# Fitting an antibody to an acidic face of glycine cleavage system H protein

How do you cover a surface where greasy side chains lie right beside negative charges? This site on a bacterial glycine cleavage system H protein mixes valines and a tyrosine with several glutamates. Nonpolar groups generally benefit from burial, but a carboxylate that loses its water needs a polar partner in exchange.

The target sequence is: MAINGEFYFAKSHEWISKNADDKFYIGISDFAQSELGDVVYVSFPEVGKVYEKGDKIGEIESVKSVSEIYAPVSLKIISVNSKLNDNPELINRQPYDAGFVAEAEVSDSSDVDGLMDKNAYESFITSIHE

The starting antibody Fv is: VH: QVQLQESGPGLVKPSETLSLTCTVSGFSVSSHPLHWVRQAPGKGLEWLGVILPNGITVYNTPFTSRLTISVDTSKNQFSLKLSSVTAADTAVYYCARRDDWALDHWGQGTLVTVSS VL: EIVLTQSPDFQSVTPKEKVTITCRASQSVSSYLHWYQQKPDQSPKLLIKHASTLESGIPSRFSGSGSGTDFTLTINSLEAEDAATYYCQQSYQLPYTFGQGTKLEIK

Computed backbone of the complex, before any changes:
């Protein structure tokens, strides 16, 4: 599967991207997966549930620790990437593609405009991880 | 109803392999992380290891060379093998399910005595 | 590994009194700290998950608080059936660890 929309990032390192079919995908950034280390387990958000921006929607367990995933904008979970049950390392290997966490519906798609685009995010992670 | 039940020999000779099976019902062994915990007589709880739904295992450091946790999905069971046992391995052994990051259901425990 | 230190190790208590048990982690475990009750010859039973969430079926006299490194289990009005050993456990980092236990007895 290919995620080909623009990527927008929260300061907590989640990304959201609108795909061609007006569906949104969410996951964690390449920076986040590298800090986390080898992922061994994913606790998914609840399918059909509506979350508000900043709500905890799931967790990722790595060999180092547990990391929480937060909703980057208000959204409803449509489905989860069940391939991560067998292959959680996809988060490490392909964080912007096969390693996505969930598919979501966003009622006000302009909410993603308040997040960092790719260039702003790259500047952000450089400023905090020197 | 979620249930876990340990089974296996209660007596094991030193240097041999301790082998236990946990039979679960009310859920699939492939749906939740599954843990082994033990308790020496009169002592506290000691975490041994986990098998995750995808088959990944993580063992507590002192046991990495001796412990094997495996799953049999066709029997809805998971198992523990601990090699080269000594008297220090005498304990009650518990299997437990992880849900929402806590061990929410435990087996009754089975005492394994290591003695010549 | 993360060491959990409980206090006290042992307490003899009178029914209806308030009991407080503490658990201190050697480093932050966020809220991934859980409490278990173990009665003699029984398996542990989950009481409180995520520091403060009461497990279904557990009496409301039990409560938990804290985050990070310092956690507290409280029994607001002790009953005779609460005589047991209590353990904290962290699931923030592998390997999982337990506190050494706090044994409560009834006077």
């Amino acid at each position: 599967m290919a995620i080909n929309g623009e990527f927008y990032f929260a300061k907590s390192h989640e990304w959201i991207s609108k795909n061609a079919d007006d569906k949104f995908y969410i996951g964690i950034s390449d920076f986040a997966q590298s800090e986390l280390g080898d992922v061994v387990y994913v606790s998914f958000p609840e399918v059909g549930k509506v979350y508000e921006k900043g709500d905890k929607i799931g967790e990722i367990e790595s060999v180092k620790s547990v990391s929480e995933i937060y909703a980057p904008v208000s959204l409803k979970i449509i489905s989860v990437n069940s391939k991560l049950n067998d292959n959680p390392e996809l988060i490490n290997r392909q964080p912007y593609d096969a390693g996505f966490v969930a598919e979501a519906e966003v009622s006000d798609s302009s909410d993603v405009d308040g997040l960092m685009d790719k260039n702003a995010y790259e500047s952000f992670i450089t400023s905090i991880h020197e | 109803q979620v249930q876990l039940q340990e089974s296996g020999p209660g007596l094991v000779k030193p240097s041999e392999t301790l082998s236990l099976t946990c039979t679960v019902s009310g859920f699939s062994v492939s749906s939740h992380p599954l843990h082994w915990v033990r308790q020496a007589p009169g002592k506290g709880l000691e975490w041994l290891g986990v098998i995750l739904p995808n088959g990944i295992t993580v063992y507590n450091t002192p046991f990495t060379s001796r412990l094997t946790i495996s799953v049999d999905t066709s029997k809805n069971q998971f198992s523990l093998k601990l090699s080269s046992v000594t008297a220090a391995d005498t304990a009650v052994y518990y299997c437990a399910r992880r849900d929402d990051w806590a061990l929410d259901h435990w087996g009754q425990g089975t005492l394994v005595t290591v003695s010549s | 590994e993360i060491v959990l230190t409980q206090s006290p190790d042992f307490q003899s208590v009178t029914p209806k009194e308030k009991v407080t048990i503490t658990c201190r982690a050697s480093q932050s475990v966020s809220s991934y700290l859980h409490w278990y009750q173990q009665k003699p010859d029984q398996s542990p039973k989950l009481l409180i998950k995520h520091a403060s969430t009461l497990e279904s079926g557990i009496p409301s006299r039990f409560s938990g608080s804290g985050s990070g490194t310092d956690f507290t289990l409280t029994i607001n009005s002790l009953e005779a059936e609460d005589a047991a050993t209590y353990y904290c456990q962290q699931s923030y980092q592998l390997p999982y660890t337990f506190g050494q236990g706090t044994k409560l007895e009834i006077k």

Every structure and every verdict on binding here comes from computation, with no experiment behind it. HC and LC mark the antibody's heavy and light chains, and numbering runs sequentially along each chain.

At the start, HC Pro33 and Pro53 rest against target Tyr41, while HC Leu52 and Ile56 cover target Val40. HC Arg98, HC Trp101 and LC Tyr32 meet target Glu61, Glu59 and Glu68, respectively, all on strands. Each variant is built from the current lead, initially this design, and compared with it.

## The CDR3 loops and the acidic strands

HC N54H + HC W101N + LC Y92N ranks far worse than the starting design. In the lead, HC Trp101 of CDR-H3 spreads across target Tyr41, Glu59, Glu61 and Val66 and hydrogen bonds to Glu59. LC Tyr92 of CDR-L3 lies against target Ser65 and pairs backbones with Val66, while HC Asn54 of CDR-H2 is peripheral. The variant yields no reliable bound structure, so lost aromatic surface is only a plausible explanation.

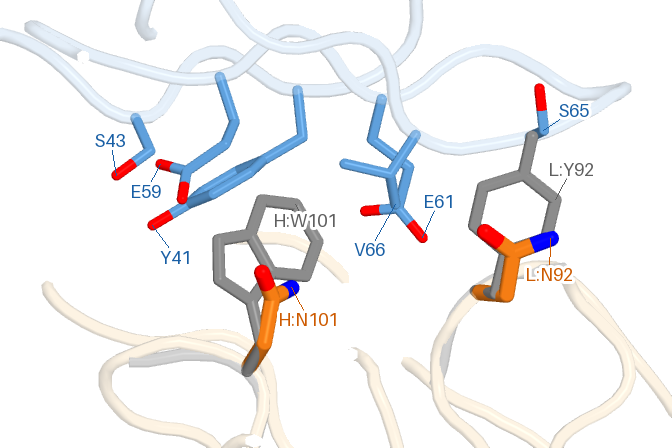
HC W101N and LC Y92N are overlaid on the earlier pose near target Tyr41, Glu59, Ser65 and Val66, with old side chains gray, new ones orange and target residues blue. Throughout, dashed lines are the polar contacts of just the one model drawn; the discussion ignores those that don't recur across predictions.

HC W101P + LC Y92F + LC L94I is also expected to hurt badly, and its placement is uncertain. The CDR-L3 mutations are conservative, and LC Leu94 only grazes target Glu61 and Ser62. Proline is the likeliest culprit, since it removes the indole and constrains the loop, though this variant cannot separate the effects.

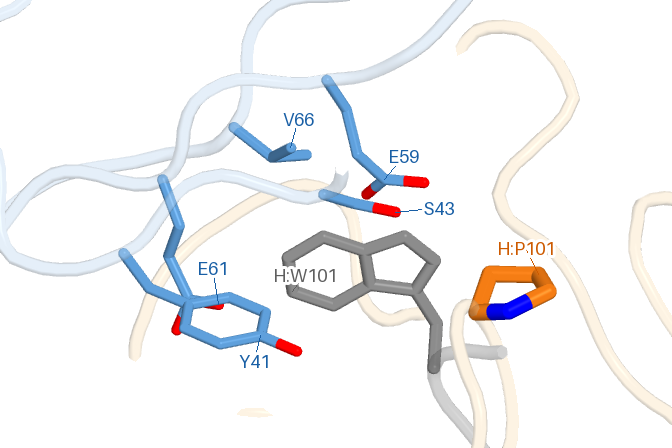
HC W101P is shown with target Tyr41, Glu59, Glu61 and Val66.

## CDR-H2 and the CDR1 loops on the flanks

With HC P33V + HC L52D + LC Q93L, the design ranks far worse and has no dependable pose. Valine replaces the CDR-H1 ring that touches target Tyr41, and aspartate puts a charge where leucine covers target Val40. In CDR-L3, leucine cannot reproduce the glutamine's hydrogen bond to the backbone of target Lys64. Any of these could contribute.

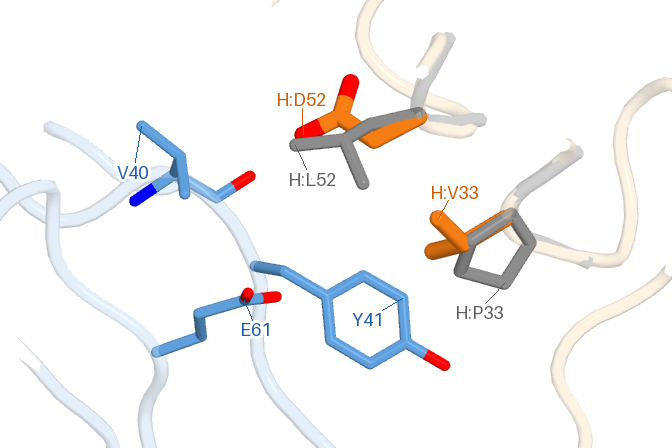
HC L52D and HC P33V are superimposed on the earlier pose beside target Val40, Tyr41 and Glu61.

HC L52K + HC N54D + LC Y32F ranks far worse too, leaving its contacts unresolved. Again a charge replaces the leucine on target Val40, while the new aspartate could repel target Asp86. In CDR-L1, phenylalanine retains the ring that lies on target Val66 and Glu68 but lacks the hydroxyl for bonding to Glu68.

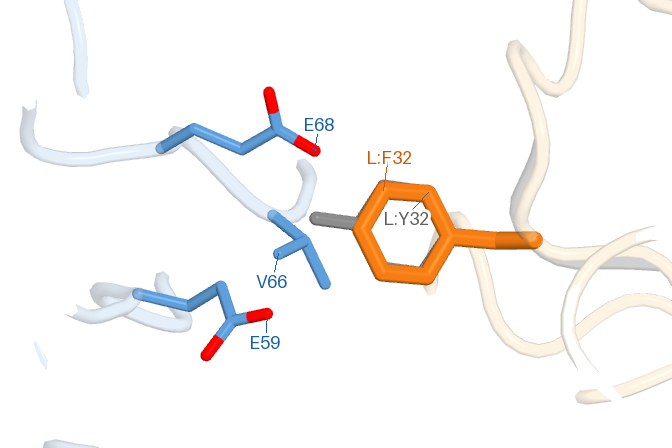
LC Y32F is placed on the earlier pose with target Glu59, Val66 and Glu68.

Alone, HC L52I ranks about the same and is not kept. The side chain shifts its packing from target Val40 to Tyr41, and HC Pro53 loses touch with Tyr41. This looks like an even trade of nonpolar contacts.

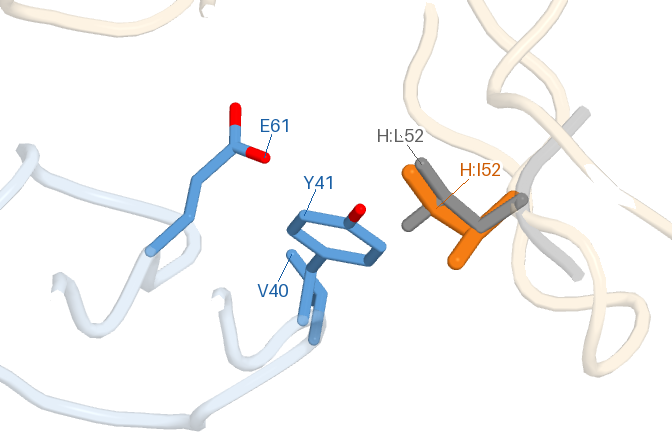
HC L52I appears beside target Val40, Tyr41 and Glu61.

The single mutation HC N54F is expected to hurt greatly. The original asparagine only brushes target Val40 and the helical residues Asn85, Asp86 and Pro88, so lost contacts hardly explain it. A rigid phenyl ring may fit poorly at this partly polar edge, but there is no trustworthy pose to check.

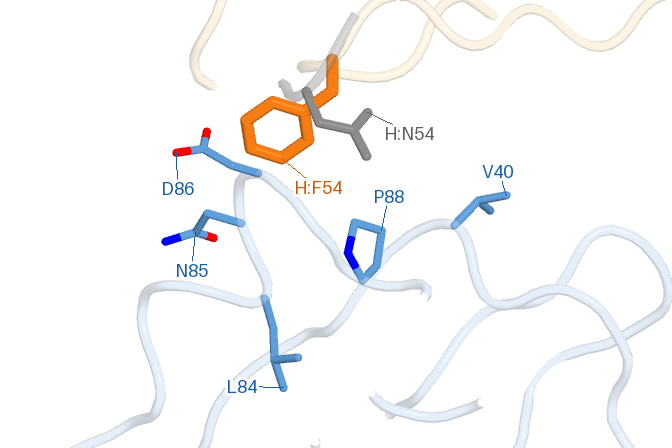
HC N54F is shown near target Val40, Asn85, Asp86 and Pro88.

## CDR-H3 at the center

HC W101S, with nothing else changed, ranks far worse and cannot be placed with confidence. This isolates the tryptophan's importance to the starting design. An indole offers a broad face for target Tyr41 and Val66 together with an NH for Glu59, which seems well matched to this mixed surface. Serine can hydrogen bond but has little reach or area.

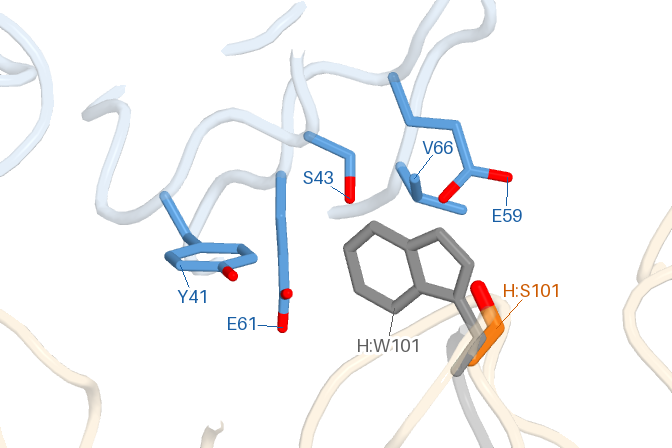
HC W101S is drawn with target Tyr41, Glu59, Glu61 and Val66.

A far worse ranking also follows HC R98K + HC W101L + LC S91Y, again without a settled structure. In the lead, HC Arg98 forms a salt bridge with target Glu61, and LC Ser91 of CDR-L3 skims target Val66. Lysine keeps the charge but changes its geometry, tyrosine adds bulk, and leucine lacks the indole's breadth and NH. Losing tryptophan could be enough to explain the drop. The starting design remains the current lead.

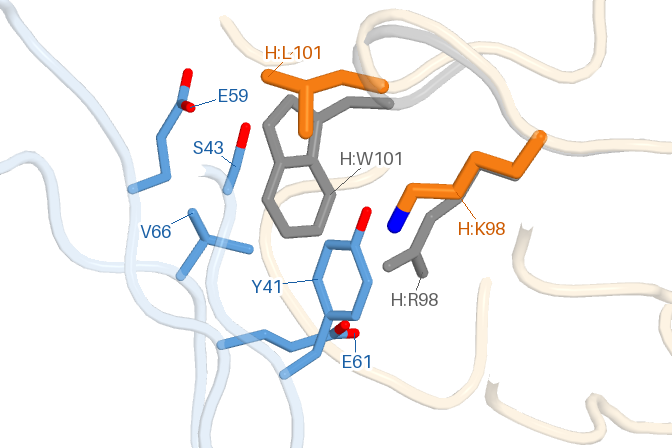
HC W101L and HC R98K are overlaid on the earlier pose near target Tyr41, Glu59, Glu61 and Val66.

## Around target Glu61 and Val40

HC L52Y + LC S91Y + LC Y96A ranks better and becomes the current lead. HC Tyr52 still covers target Val40, extends onto Tyr41 and Glu61, and hydrogen bonds to Glu61. In CDR-L3, LC Tyr91 makes only glancing contact with target Glu61 and Val66, and LC Ala96 gives up a faint contact with Glu61. HC Trp101 no longer leans on target Tyr41. The wider reach of HC Tyr52 is an appealing explanation, but the credit belongs to the set.

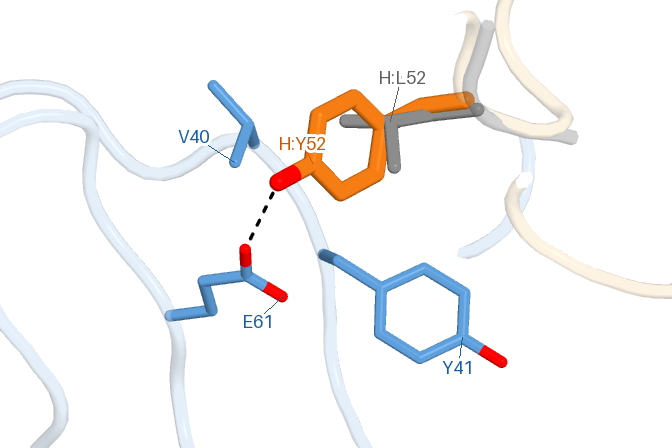
HC L52Y is shown against target Val40, Tyr41 and Glu61.

Removing that hydroxyl with HC Y52F leaves the ranking essentially unchanged, and tyrosine stays. Phenylalanine preserves the packing against target Val40, Tyr41 and Glu61 while losing the hydrogen bond. That bond apparently adds little, perhaps because it only repays the cost of taking the hydroxyl out of water.

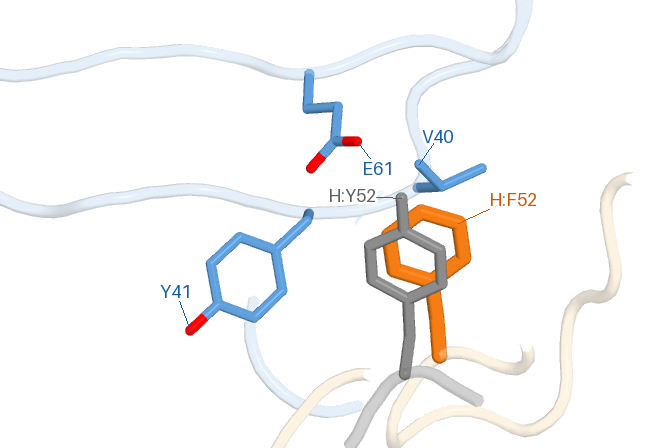
HC Y52F appears with target Val40, Tyr41 and Glu61.

HC N54H + HC W101I + LC Y92L is expected to hurt and is set aside. HC His54 keeps the asparagine's packing against target Asp86 and Pro88, and adds both packing with Val40 and a hydrogen bond to its backbone. LC Leu92 pairs backbones with target Val66, which this lead's tyrosine only brushes, and LC Tyr32 gains contact with target Glu59.

However, HC Ile101 scarcely reaches target Glu59, losing the tryptophan's hydrogen bond and packing, and HC Asp100 now sits near that same negative charge. The central losses probably outweigh the peripheral gains.

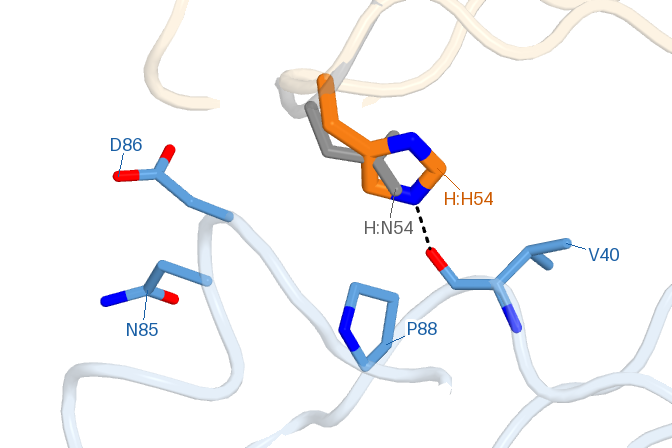
HC N54H is drawn near target Val40, Asn85, Asp86 and Pro88.

## CDR-L3 and the target loop at Val63

LC L94K ranks far better on its own and is carried forward in the current lead. Where leucine merely grazes target Glu61 and Val63, lysine forms a salt bridge with Glu61, hydrogen bonds to the Ser62 backbone and lies against Val63. Its own backbone pairs with that of target Lys64. Lysine seems to suit both sides of the site's chemistry, with a hydrocarbon stem for the valine and a charged tip for the glutamate.

Contacts shift elsewhere as well. LC Ser30 takes over hydrogen bonding to target Glu68 from LC Tyr32, which settles against target Glu59. HC Asn54 exchanges packing with target Asp86 and Pro88 for a hydrogen bond to the Val40 backbone.

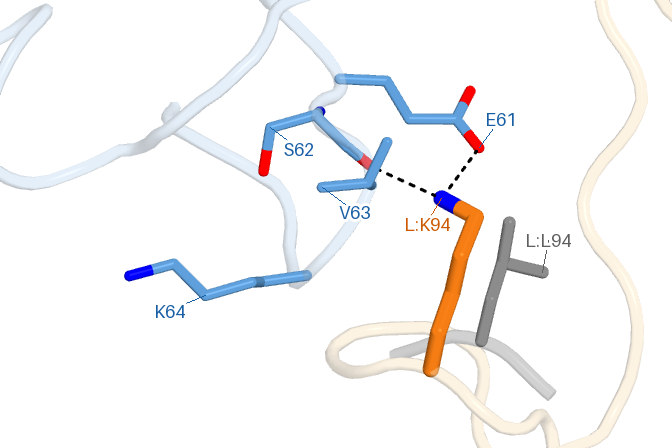
LC L94K is shown with target Glu61, Ser62, Val63 and Lys64.

Against this lead, HC N54R + HC I56T + LC K94M ranks worse. HC Arg54 trades hydrogen bonds to the target backbone at Val40 and Asn85 for one at Asp86, touches Asp86 and Pro88, and forms a salt bridge with Glu89. HC Thr56 still covers target Val40, while HC Val58 and LC Tyr92 gain contact with target Val63 and Glu68, respectively.

LC Met94 keeps the backbone pairing with target Lys64 and rests against it, but loses the interactions with Glu61, Ser62 and Val63. That loss is the likely cause, though it is not isolated here.

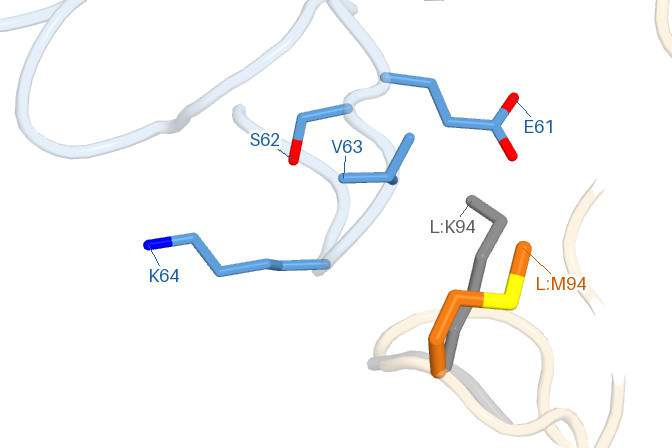
LC K94M appears beside target Glu61, Ser62, Val63 and Lys64.

## CDR-H1 against target Tyr41

HC P33Y is expected to hurt severely. Tyrosine contacts target Tyr41 as proline does, yet across the interface LC Ser30 loses its hydrogen bond to target Glu68, and LC Tyr32 loses its bond and packing with target Glu59. The larger ring may tilt the antibody enough to loosen the light chain's fit.

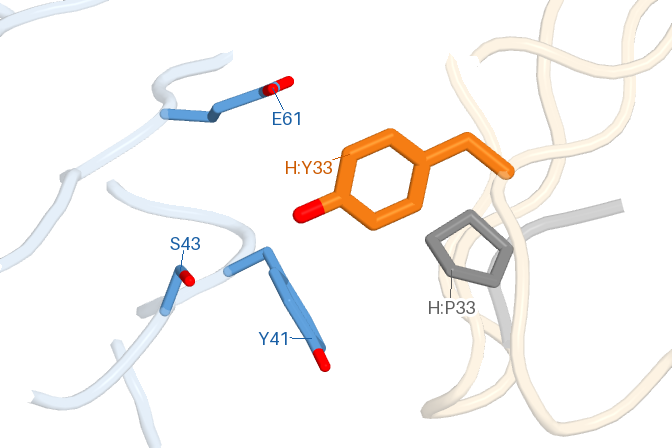
HC P33Y is drawn with target Tyr41, Ser43 and Glu61.

## The whole interface

The best design carries HC L52Y + LC S91Y + LC L94K + LC Y96A. It ranks far better than the start and has a confidently predicted interface.

Its sequence is: VH: QVQLQESGPGLVKPSETLSLTCTVSGFSVSSHPLHWVRQAPGKGLEWLGVIYPNGITVYNTPFTSRLTISVDTSKNQFSLKLSSVTAADTAVYYCARRDDWALDHWGQGTLVTVSS VL: EIVLTQSPDFQSVTPKEKVTITCRASQSVSSYLHWYQQKPDQSPKLLIKHASTLESGIPSRFSGSGSGTDFTLTINSLEAEDAATYYCQQYYQKPATFGQGTKLEIK

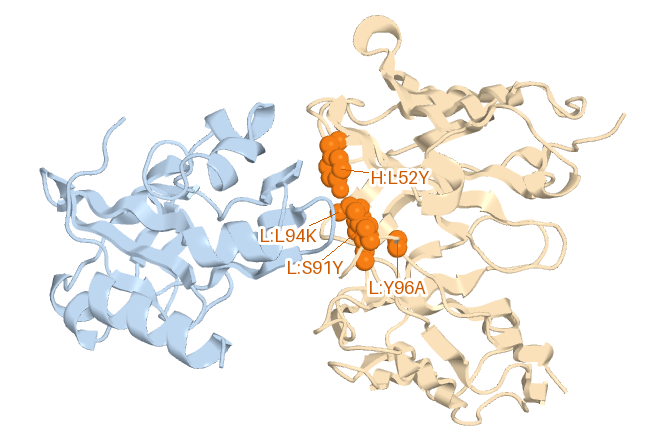
The final complex shows the target in pale blue and the antibody in pale orange, with side chains that differ from the start as orange spheres.

The predictions favor side chains that combine nonpolar surface with a partner for glutamate. Tryptophan at HC 101 covers target Glu59, Glu61 and Val66, while HC Arg98 and LC Lys94 supply positive charge to Glu61. LC Tyr91 also hydrogen bonds to that glutamate in the final model. LC Ser30 and Tyr32 provide hydroxyls for target Glu68 and Glu59, and LC Tyr92 pairs backbones with target Val66.

Over target Val40 and Tyr41, the favored arrangement is tyrosine or phenylalanine at HC 52, flanked by compact HC Pro33, Pro53 and Ile56, with a small polar asparagine at HC 54. The clearest things to avoid are shrinking HC Trp101 and putting tyrosine at HC 33 or phenylalanine at HC 54. Charge at HC 52 also looks unfavorable, although that evidence comes only from combined mutations.